Side-chain replacements in a minibinder for Ribonuclease 3

The target was Ribonuclease 3 from Bacilli.

Target sequence: MNDLHAKLLEDFGINFSDLTLLETAFTHTSYANEHRLLKISHNERLEFLGDAVLQLMISKYLYQKYPDRPEGEMSKLRSTFVREESLAGFARACGFDAFIRLGKGEEKSGGRNRDTILGDAFEAFLGALLLDKGEKAVEQFLYQVMIPRLEKGNFERVTDYKTALQEILQVNGEIAISYQVISESGPAHDKIFEVEVSADQRVIGRGSGRSKKLAEQAAAQNAVETRG

Starting binder sequence: SPSPPAEVLFFELEGIFFEQMKEMAEEDPGAKAVRRELNRRLANATDEQRPRIILDAIAKLSDANRARLRQDPRFRTFLLLLKARAAQ

Modelled complex:
Amino acid sequence: MNDLHAKLLEDFGINFSDLTLLETAFTHTSYANEHRLLKISHNERLEFLGDAVLQLMISKYLYQKYPDRPEGEMSKLRSTFVREESLAGFARACGFDAFIRLGKGEEKSGGRNRDTILGDAFEAFLGALLLDKGEKAVEQFLYQVMIPRLEKGNFERVTDYKTALQEILQVNGEIAISYQVISESGPAHDKIFEVEVSADQRVIGRGSGRSKKLAEQAAAQNAVETRG
Amino acid sequence: SPSPPAEVLFFELEGIFFEQMKEMAEEDPGAKAVRRELNRRLANATDEQRPRIILDAIAKLSDANRARLRQDPRFRTFLLLLKARAAQ
């Protein structure tokens, strides 16, 4: 556990307090069964808790990330991120596979590379992190682990650059920010909108999109990325 | 009100930055040392302290490593957001 504690601090900036809880999160039932006289706790109750917090955090992220997507599409996307194969991938990316305690038989049968075991340990870790550091720590950890995989995937660019632009521009006082559609093109069922964004009546960015809302976000993104 | 929309973007950009730091640390011992110090400081930081801590880490990187980061417009957005939050 000292190596795992050091890894969490070094890799993720997590100074885990309860090392017994951390050890429990990485203890598979096969290990506990081989050490029954020691009455070692296994990770299944932490997995149960971790599943709940994972679902909450991913749902919250998708709700905020994709304000224009219907619930059915968000539910489908959530299931992609939280399915067994995906969680095993996150566990491997974190290097958690090396720290799982397995019984000898489970180890020999390849358990250290089994998606079910890795996914369960990832959720159990989230459960332990929730108890040790709270919800914000879980959210920050998931953003750090999830974002590299989302970056490599094909995902929508719709992020709230309008609010980011406001935060950036108004750090030293109020600035009037406005958006204007400057053109519409294409057939009615396949329109492209072009939008300018202005700060105190000076054009600072331009963008396009299939809706006014998407074009405004693209214009804000352009303004942020070209001004900095 | 609903969650502040910029919070999602900020955390996405933060995650991208941490991955870039990990990649640089694998190639450069100086970046590795900066990353270790960054993570140690973050372990006890409040949310309000995090932007300044991250800015300090960026300032400690070599000119070459900062130039590598600046090639990515996502880093430039992140840097602007960090400065805005550190000023509050």
């Amino acid at each position: 556990m000292n190596d795992l504690h050091a890894k969490l601090l070094e890799d993720f900036g997590i100074n885990f307090s309860d090392l017994t809880l951390l050890e429990t999160a990485f203890t598979h039932t096969s290990y506990a069964n081989e050490h029954r006289l020691l009455k070692i706790s296994h990770n299944e109750r932490l997995e149960f808790l971790g599943d709940a917090v994972l679902q909450l955090m991913i749902s919250k992220y998708l709700y905020q990330k994709y304000p224009d997507r219907p619930e059915g599409e968000m539910s489908k996307l959530r299931s992609t991120f939280v399915r067994e194969e995906s969680l095993a991938g996150f566990a491997r990316a974190c290097g958690f596979d090396a720290f799982i305690r397995l019984g000898k038989g489970e180890e020999k049968s390849g358990g250290r590379n089994r998606d079910t075991i890795l996914g369960d340990a990832f959720e159990a870790f989230l459960g332990a992190l929730l108890l040790d550091k709270g919800e914000k720590a879980v959210e920050q950890f998931l953003y750090q682990v999830m974002i590299p995989r989302l970056e490599k995937g094909n995902f929508e660019r719709v992020t709230d650059y309008k609010t980011a632009l406001q935060e950036i521009l108004q750090v030293n006082g109020e600035i009037a920010i406005s958006y204007q559609v400057i053109s519409e093109s294409g057939p009615a069922h396949d329109k492209i909108f072009e939008v300018e964004v202005s700060a105190d009546q000076r054009v600072i960015g331009r963008g396009s999109g299939r809706s006014k809302k998407l074009a405004e976000q693209a214009a804000a993104q352009n303004a942020v990325e070209t001004r900095g | 009100s609903p969650s502040p929309p910029a919070e999602v973007l900020f955390f996405e950009l933060e995650g991208i930055f941490f991955e870039q730091m990990k990649e640089m640390a694998e190639e450069d011992p100086g970046a590795k040392a900066v990353r270790r110090e960054l993570n140690r400081r973050l372990a006890n930081a409040t949310d309000e302290q995090r932007p300044r801590i991250i800015l300090d880490a960026i300032a400690k990187l070599s000119d070459a490593n900062r130039a590598r980061l600046r090639q990515d417009p996502r880093f430039r957005t992140f840097l602007l957001l960090l400065k805005a939050r550190a000023a509050q």

Every structure and effect described here comes from a computed prediction of the interface, not from measurement.

The first design made the replacement R36I in helix 2 of the starting binder, which served as the reference until a variant outranked it. R36 had formed a salt bridge with the target's E10. Following R36I, the complex was predicted to be about equally stable. The isoleucine hardly reached E10, which suggests that the bridge had contributed little.

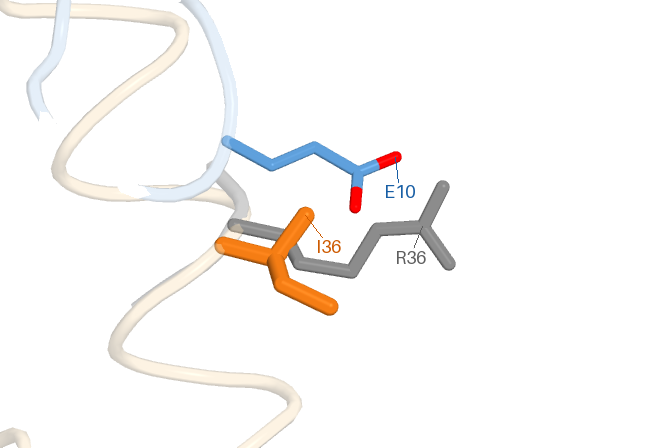
R36I beside target E10, with the old side chain in gray, the new one in orange and the target in blue. Dashes in these pictures mark polar contacts in a single prediction; the description keeps to bonds found in a majority of the models.

E19Q changed a helix 1 glutamate that had no consistent contact with the target. For this variant, predicted affinity held steady. The glutamine found no lasting partner either, so the charge seemed unimportant in this setting, and the reference stayed.

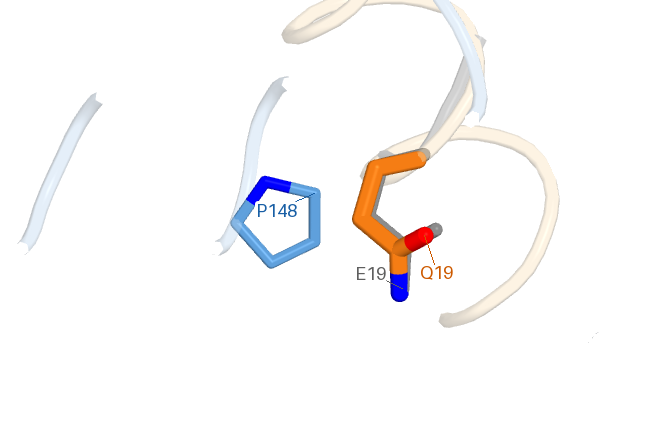
E19Q near target P148.

In helix 3, D47V replaced an aspartate that lay against the target's K136 and hydrogen-bonded to its Q140. Swapping in valine left an about equally good binder in the prediction, and it was not kept. V47 still touched K136 but could not make the hydrogen bond, which was apparently dispensable.

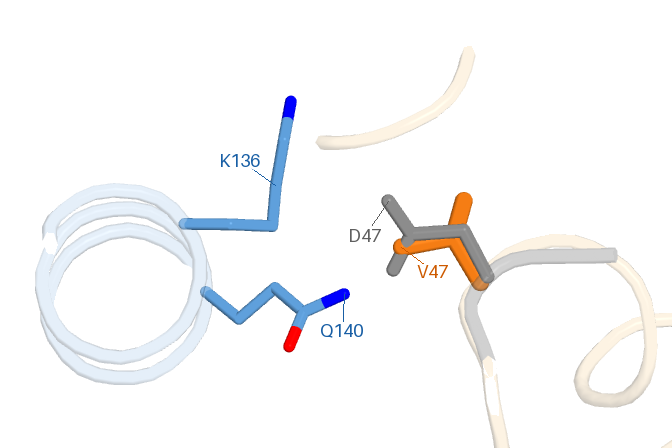
D47V with target K136 and Q140.

The next design paired F18W in helix 1 with A43T in helix 2. F18 had rested on the target's Q144, while A43 only grazed its L9, G13 and N15. Following these replacements, the modelled complex was less stable. The binder could not be placed reliably, so no contacts explain the loss, although both side chains had grown and crowding is possible.

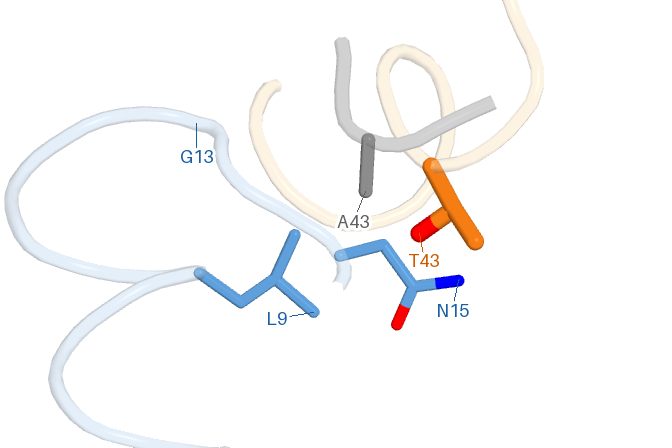
A43T with target L9, G13 and N15.

E12S and N39R altered two polar contacts. E12, in helix 1, had leaned on the target's Y61, hydrogen-bonded to it and formed a salt bridge with its K65. N39, in helix 2, had sat against target E10 and G13 and hydrogen-bonded to the E10 backbone. Predicted affinity declined sharply, and the binding geometry became uncertain. Serine may be too short to reach the glutamate's partners, and arginine too long to sit so near the target's backbone.

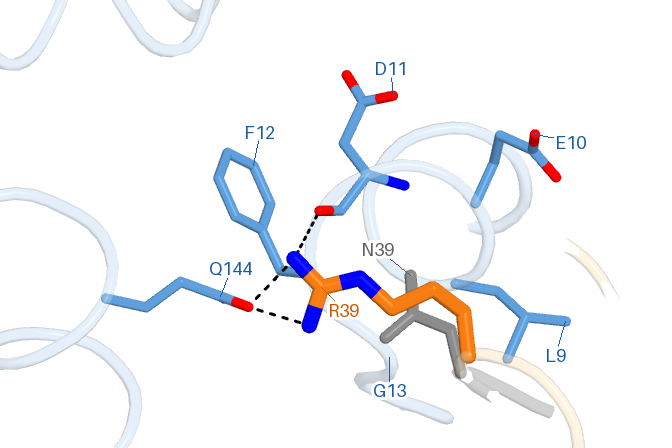
N39R with target L9 through G13 and Q144.

E12Y changed the same glutamate, this time alongside R35N, which replaced a helix 2 arginine salt-bridged to the target's D11. The swap left a weaker predicted binder with no well-defined position on the target. Neither new side chain can form a salt bridge, so either could have been responsible.

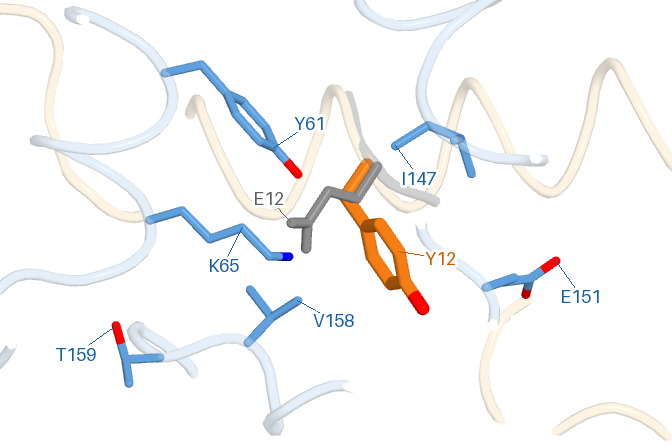
E12Y among target residues including Y61, K65 and I147.

Another design combined E12A, at the residue facing target Y61 and K65, with A43Q, at the alanine that skimmed target L9, G13 and N15. The computed complex was far less stable, and its arrangement was unreliable. Serine, tyrosine and alanine at position 12 had now all accompanied losses. That points to a need for glutamate's reach and charge, although each came with a second replacement.

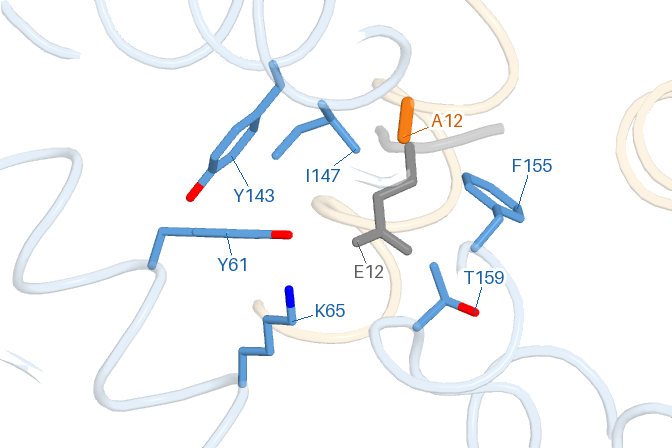
E12A among target residues including Y61, K65 and Y143.

R76Y and T77Y put two tyrosines side by side in helix 5. R76 had hydrogen-bonded to the backbone of target E225 and touched G228, and T77 had rested on target V224. For this variant, predicted affinity declined. No dependable set of contacts emerged, so it is only a guess that two rings were too bulky for this end of the target.

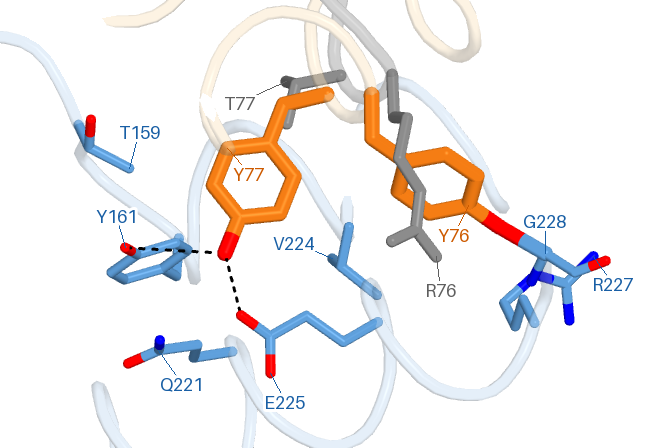
R76Y and T77Y with target residues including Y161, V224, E225 and G228.

R36K and N39D changed the two helix 2 residues that held the target's E10, one by its side chain and the other by its backbone. Swapping them in gave a weaker predicted binder whose placement was unclear. Since position 36 had tolerated isoleucine, N39D is the likelier cause. Aspartate lacks asparagine's hydrogen bond donor and would bring negative charge near target E10 and D11.

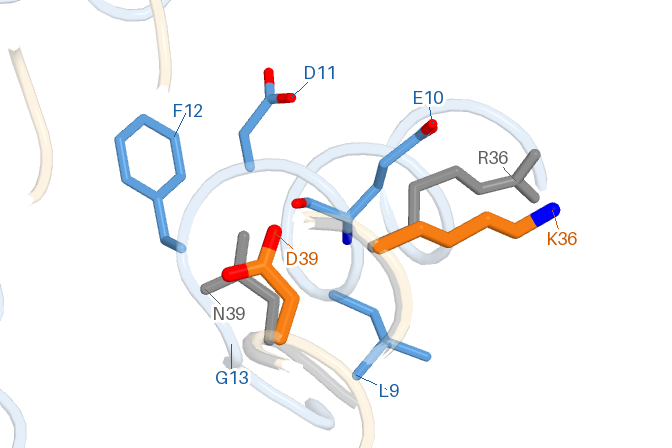
N39D and R36K, laid onto the reference pose, with target L9 through G13.

F18R and R35F traded an aromatic ring and a positive charge between helices 1 and 2. F18 had lain on the target's Q144, and R35 had paired with its D11. Following the exchange, the complex was predicted to be far more stable, and this design became the reference.

R18 stayed against Q144 and added hydrogen bonds to it and to the backbone of target F12. F35 lay on D11, which the binder's K22 now touched too. The binder's E12 and I16 also gained contacts with target Y143 and P148, respectively. Arginine's length and multiple donors plausibly let it link two polar parts of the target as phenylalanine could not, but neither replacement was tested alone.

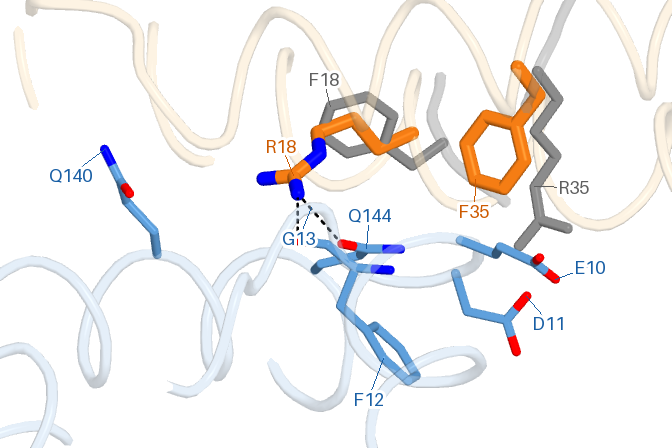
F18R and R35F with target residues including D11, F12 and Q144.

On this new background came K22V, at the helix 1 lysine touching target D11, and N39S, at the asparagine bonded to the backbone of target E10. Predicted affinity fell steeply, leaving no trustworthy picture of the interface. Both new side chains are shorter and may have failed to reach the target. As with arginine and aspartate, serine at position 39 came with a loss.

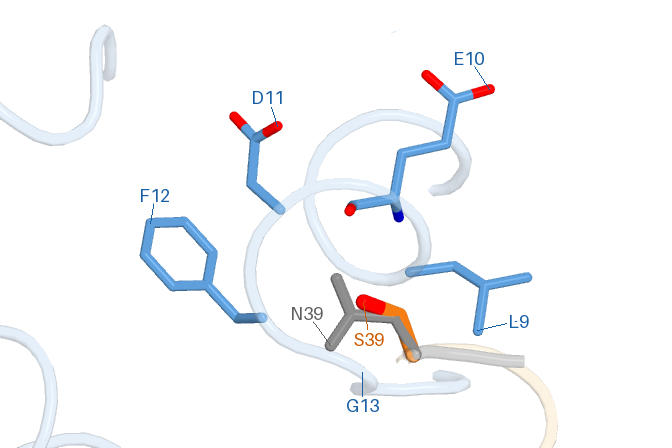
N39S, laid onto the reference pose, with target L9 through G13.

G15N was combined with R76Q. G15, in helix 1, had only brushed the target's Y143, Q144 and P148, while R76 touched its G228. The swap left a much weaker predicted binder that could not be positioned with confidence. A glycine with so little contact may still matter by letting two helices approach closely, though the loss of R76 could also explain the result.

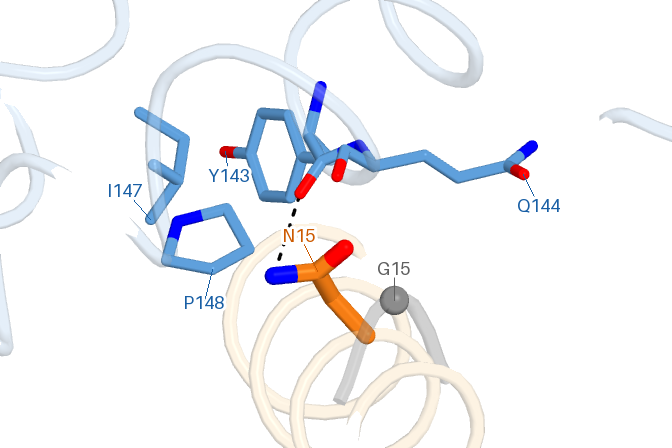
G15N with target Y143, Q144, I147 and P148.

R18N shortened the arginine bonded to target F12 and Q144, and R85K changed a helix 5 arginine salt-bridged to target E167. Following both replacements, the modelled complex was far less stable. K85 preserved its bridge, whereas N18 lost the hydrogen bonds and scarcely reached Q144. The binder's K22 and F35 also came off target D11, and its I16 off target P148. This suggests that a polar group at position 18 was not enough without arginine's reach.

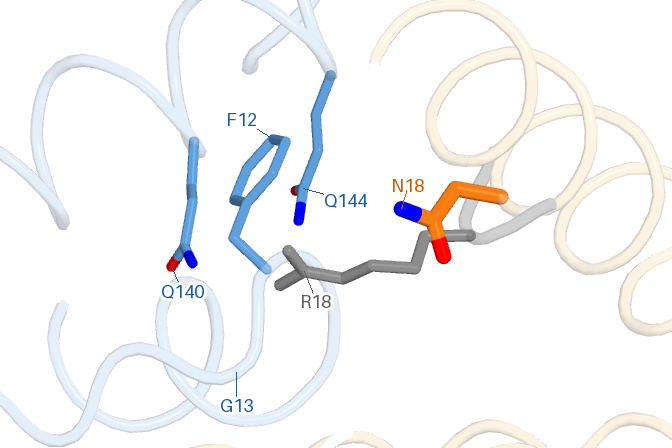
R18N with target F12, G13, Q140 and Q144.

P5W and G15Y introduced two aromatic residues into helix 1, where P5 had touched the target's D160 and G15 lay near its Y143, Q144 and P148. For this variant, computed affinity dropped greatly, and the contacts were too uncertain to interpret. A shortage of room at position 15 would fit both this design and the G15N one, but the tryptophan may have contributed.

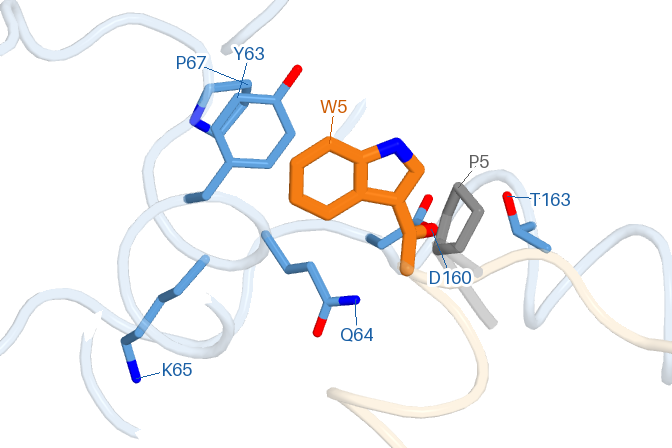
P5W among target residues including Q64, D160 and T163.

R50H was a single replacement in helix 3, at an arginine that just reached the target's Q140. Swapping in histidine gave a stronger predicted binder, which became the reference. H50 had no regular target partner, so its own contacts do not explain the gain. Elsewhere, the binder's L9 moved from target Y161 onto T163 and A164, its I16 met target R157, and its P5 and A6 left target D160 and T163. The effect may have been an indirect reseating of helix 1.

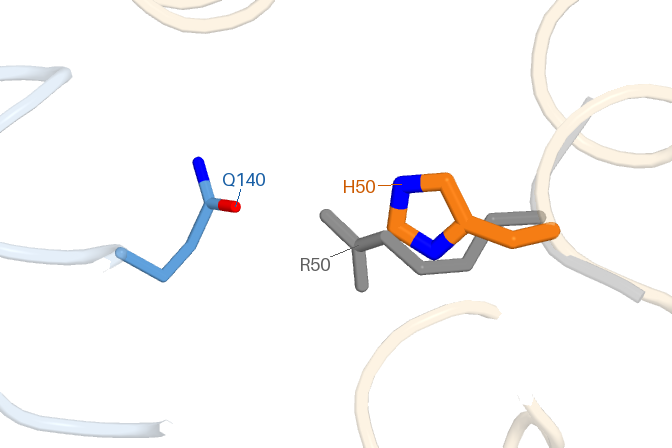
R50H near target Q140.

F11M changed a helix 1 phenylalanine that lay against the target's Y143, and N44E changed a helix 2 residue with no persistent target contact. Following the pair, the complex was predicted to be more stable, and both were carried into the new reference.

M11 touched target E139 as well as Y143, while E44 remained without a partner. The binder's E12 gained contact with target I147, and its R74 formed a salt bridge with target E151, although its R85 lost the bridge to E167. Flexible methionine may follow this helical surface better than a rigid ring, but an indirect effect of E44 cannot be excluded.

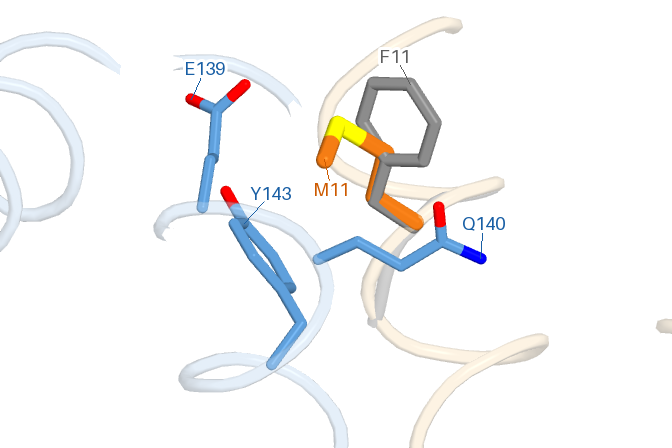
F11M with target E139, Q140 and Y143.

M11I and F35Y revisited the methionine on target E139 and Y143 and the phenylalanine on target D11. For this variant, predicted affinity declined sharply. I11 kept Y143 but lost E139, and Y35 hydrogen-bonded to the D11 backbone instead of lying against the residue. The binder's V8 also lost its contact with target Y61. Branched isoleucine may have fitted poorly, or the added hydroxyl may have displaced the ring. Either way, a new hydrogen bond did not guarantee a better design.

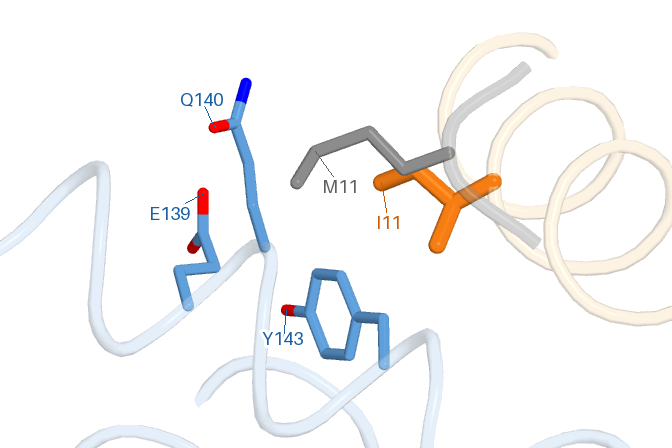
M11I with target E139, Q140 and Y143.

L9V trimmed the helix 1 leucine that rested on the target's T163 and A164. Swapping in valine left an about equally good predicted binder, so the reference stayed. V9 held only T163, while the binder's first three residues picked up contacts with target P67, D68 and D160. These may have offset the smaller side chain and the binder contacts lost at target I147, P148 and E167.

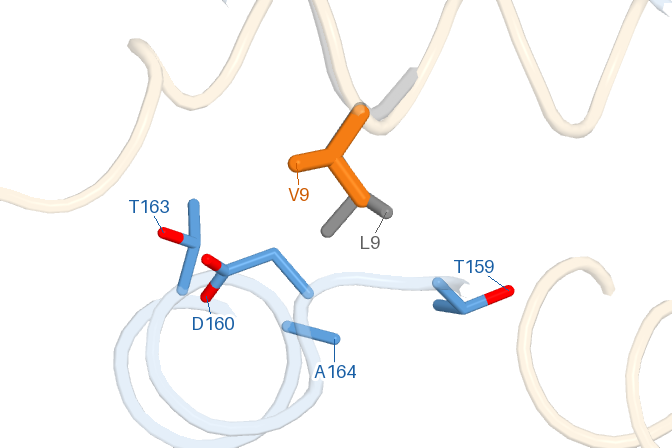
L9V with target T159, D160, T163 and A164.

The best design overall carried F11M, F18R, R35F, N44E and R50H, and its predicted binding was far better than that of the start.

Final binder sequence: SPSPPAEVLFMELEGIFREQMKEMAEEDPGAKAVFRELNRRLAEATDEQHPRIILDAIAKLSDANRARLRQDPRFRTFLLLLKARAAQ

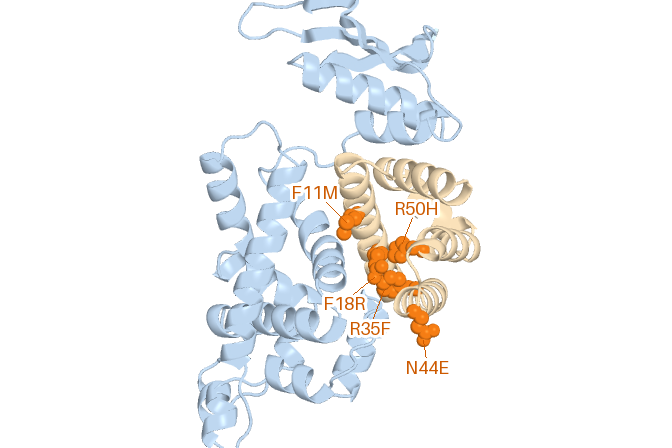
The final complex, with the target in pale blue, the binder in pale orange and the side chains that differ from the start as orange spheres.

Against this target, the predictions favor long side chains at three positions in the binder's helix 1: glutamate at 12 for target Y61 and K65, arginine at 18 to span target Q144 and the F12 backbone, and methionine at 11 along target E139 and Y143. In helix 2, they favor phenylalanine at 35 against target D11 and asparagine at 39 for the backbone of target E10 and G13. Histidine is preferred to arginine at 50, despite making no steady contact. In helix 5, the best design set R74 and R76 opposite target E151 and E225, with L80 and L81 on target I168. Most of these preferences rest on paired replacements or on contacts alone, so individual credit is tentative.

The predictions were tolerant of the single replacements at binder positions 9, 19, 36 and 47. They disfavored designs that replaced E12, N39 or R76, shortened R18 or K22, put a side chain on G15, or combined isoleucine at 11 with tyrosine at 35.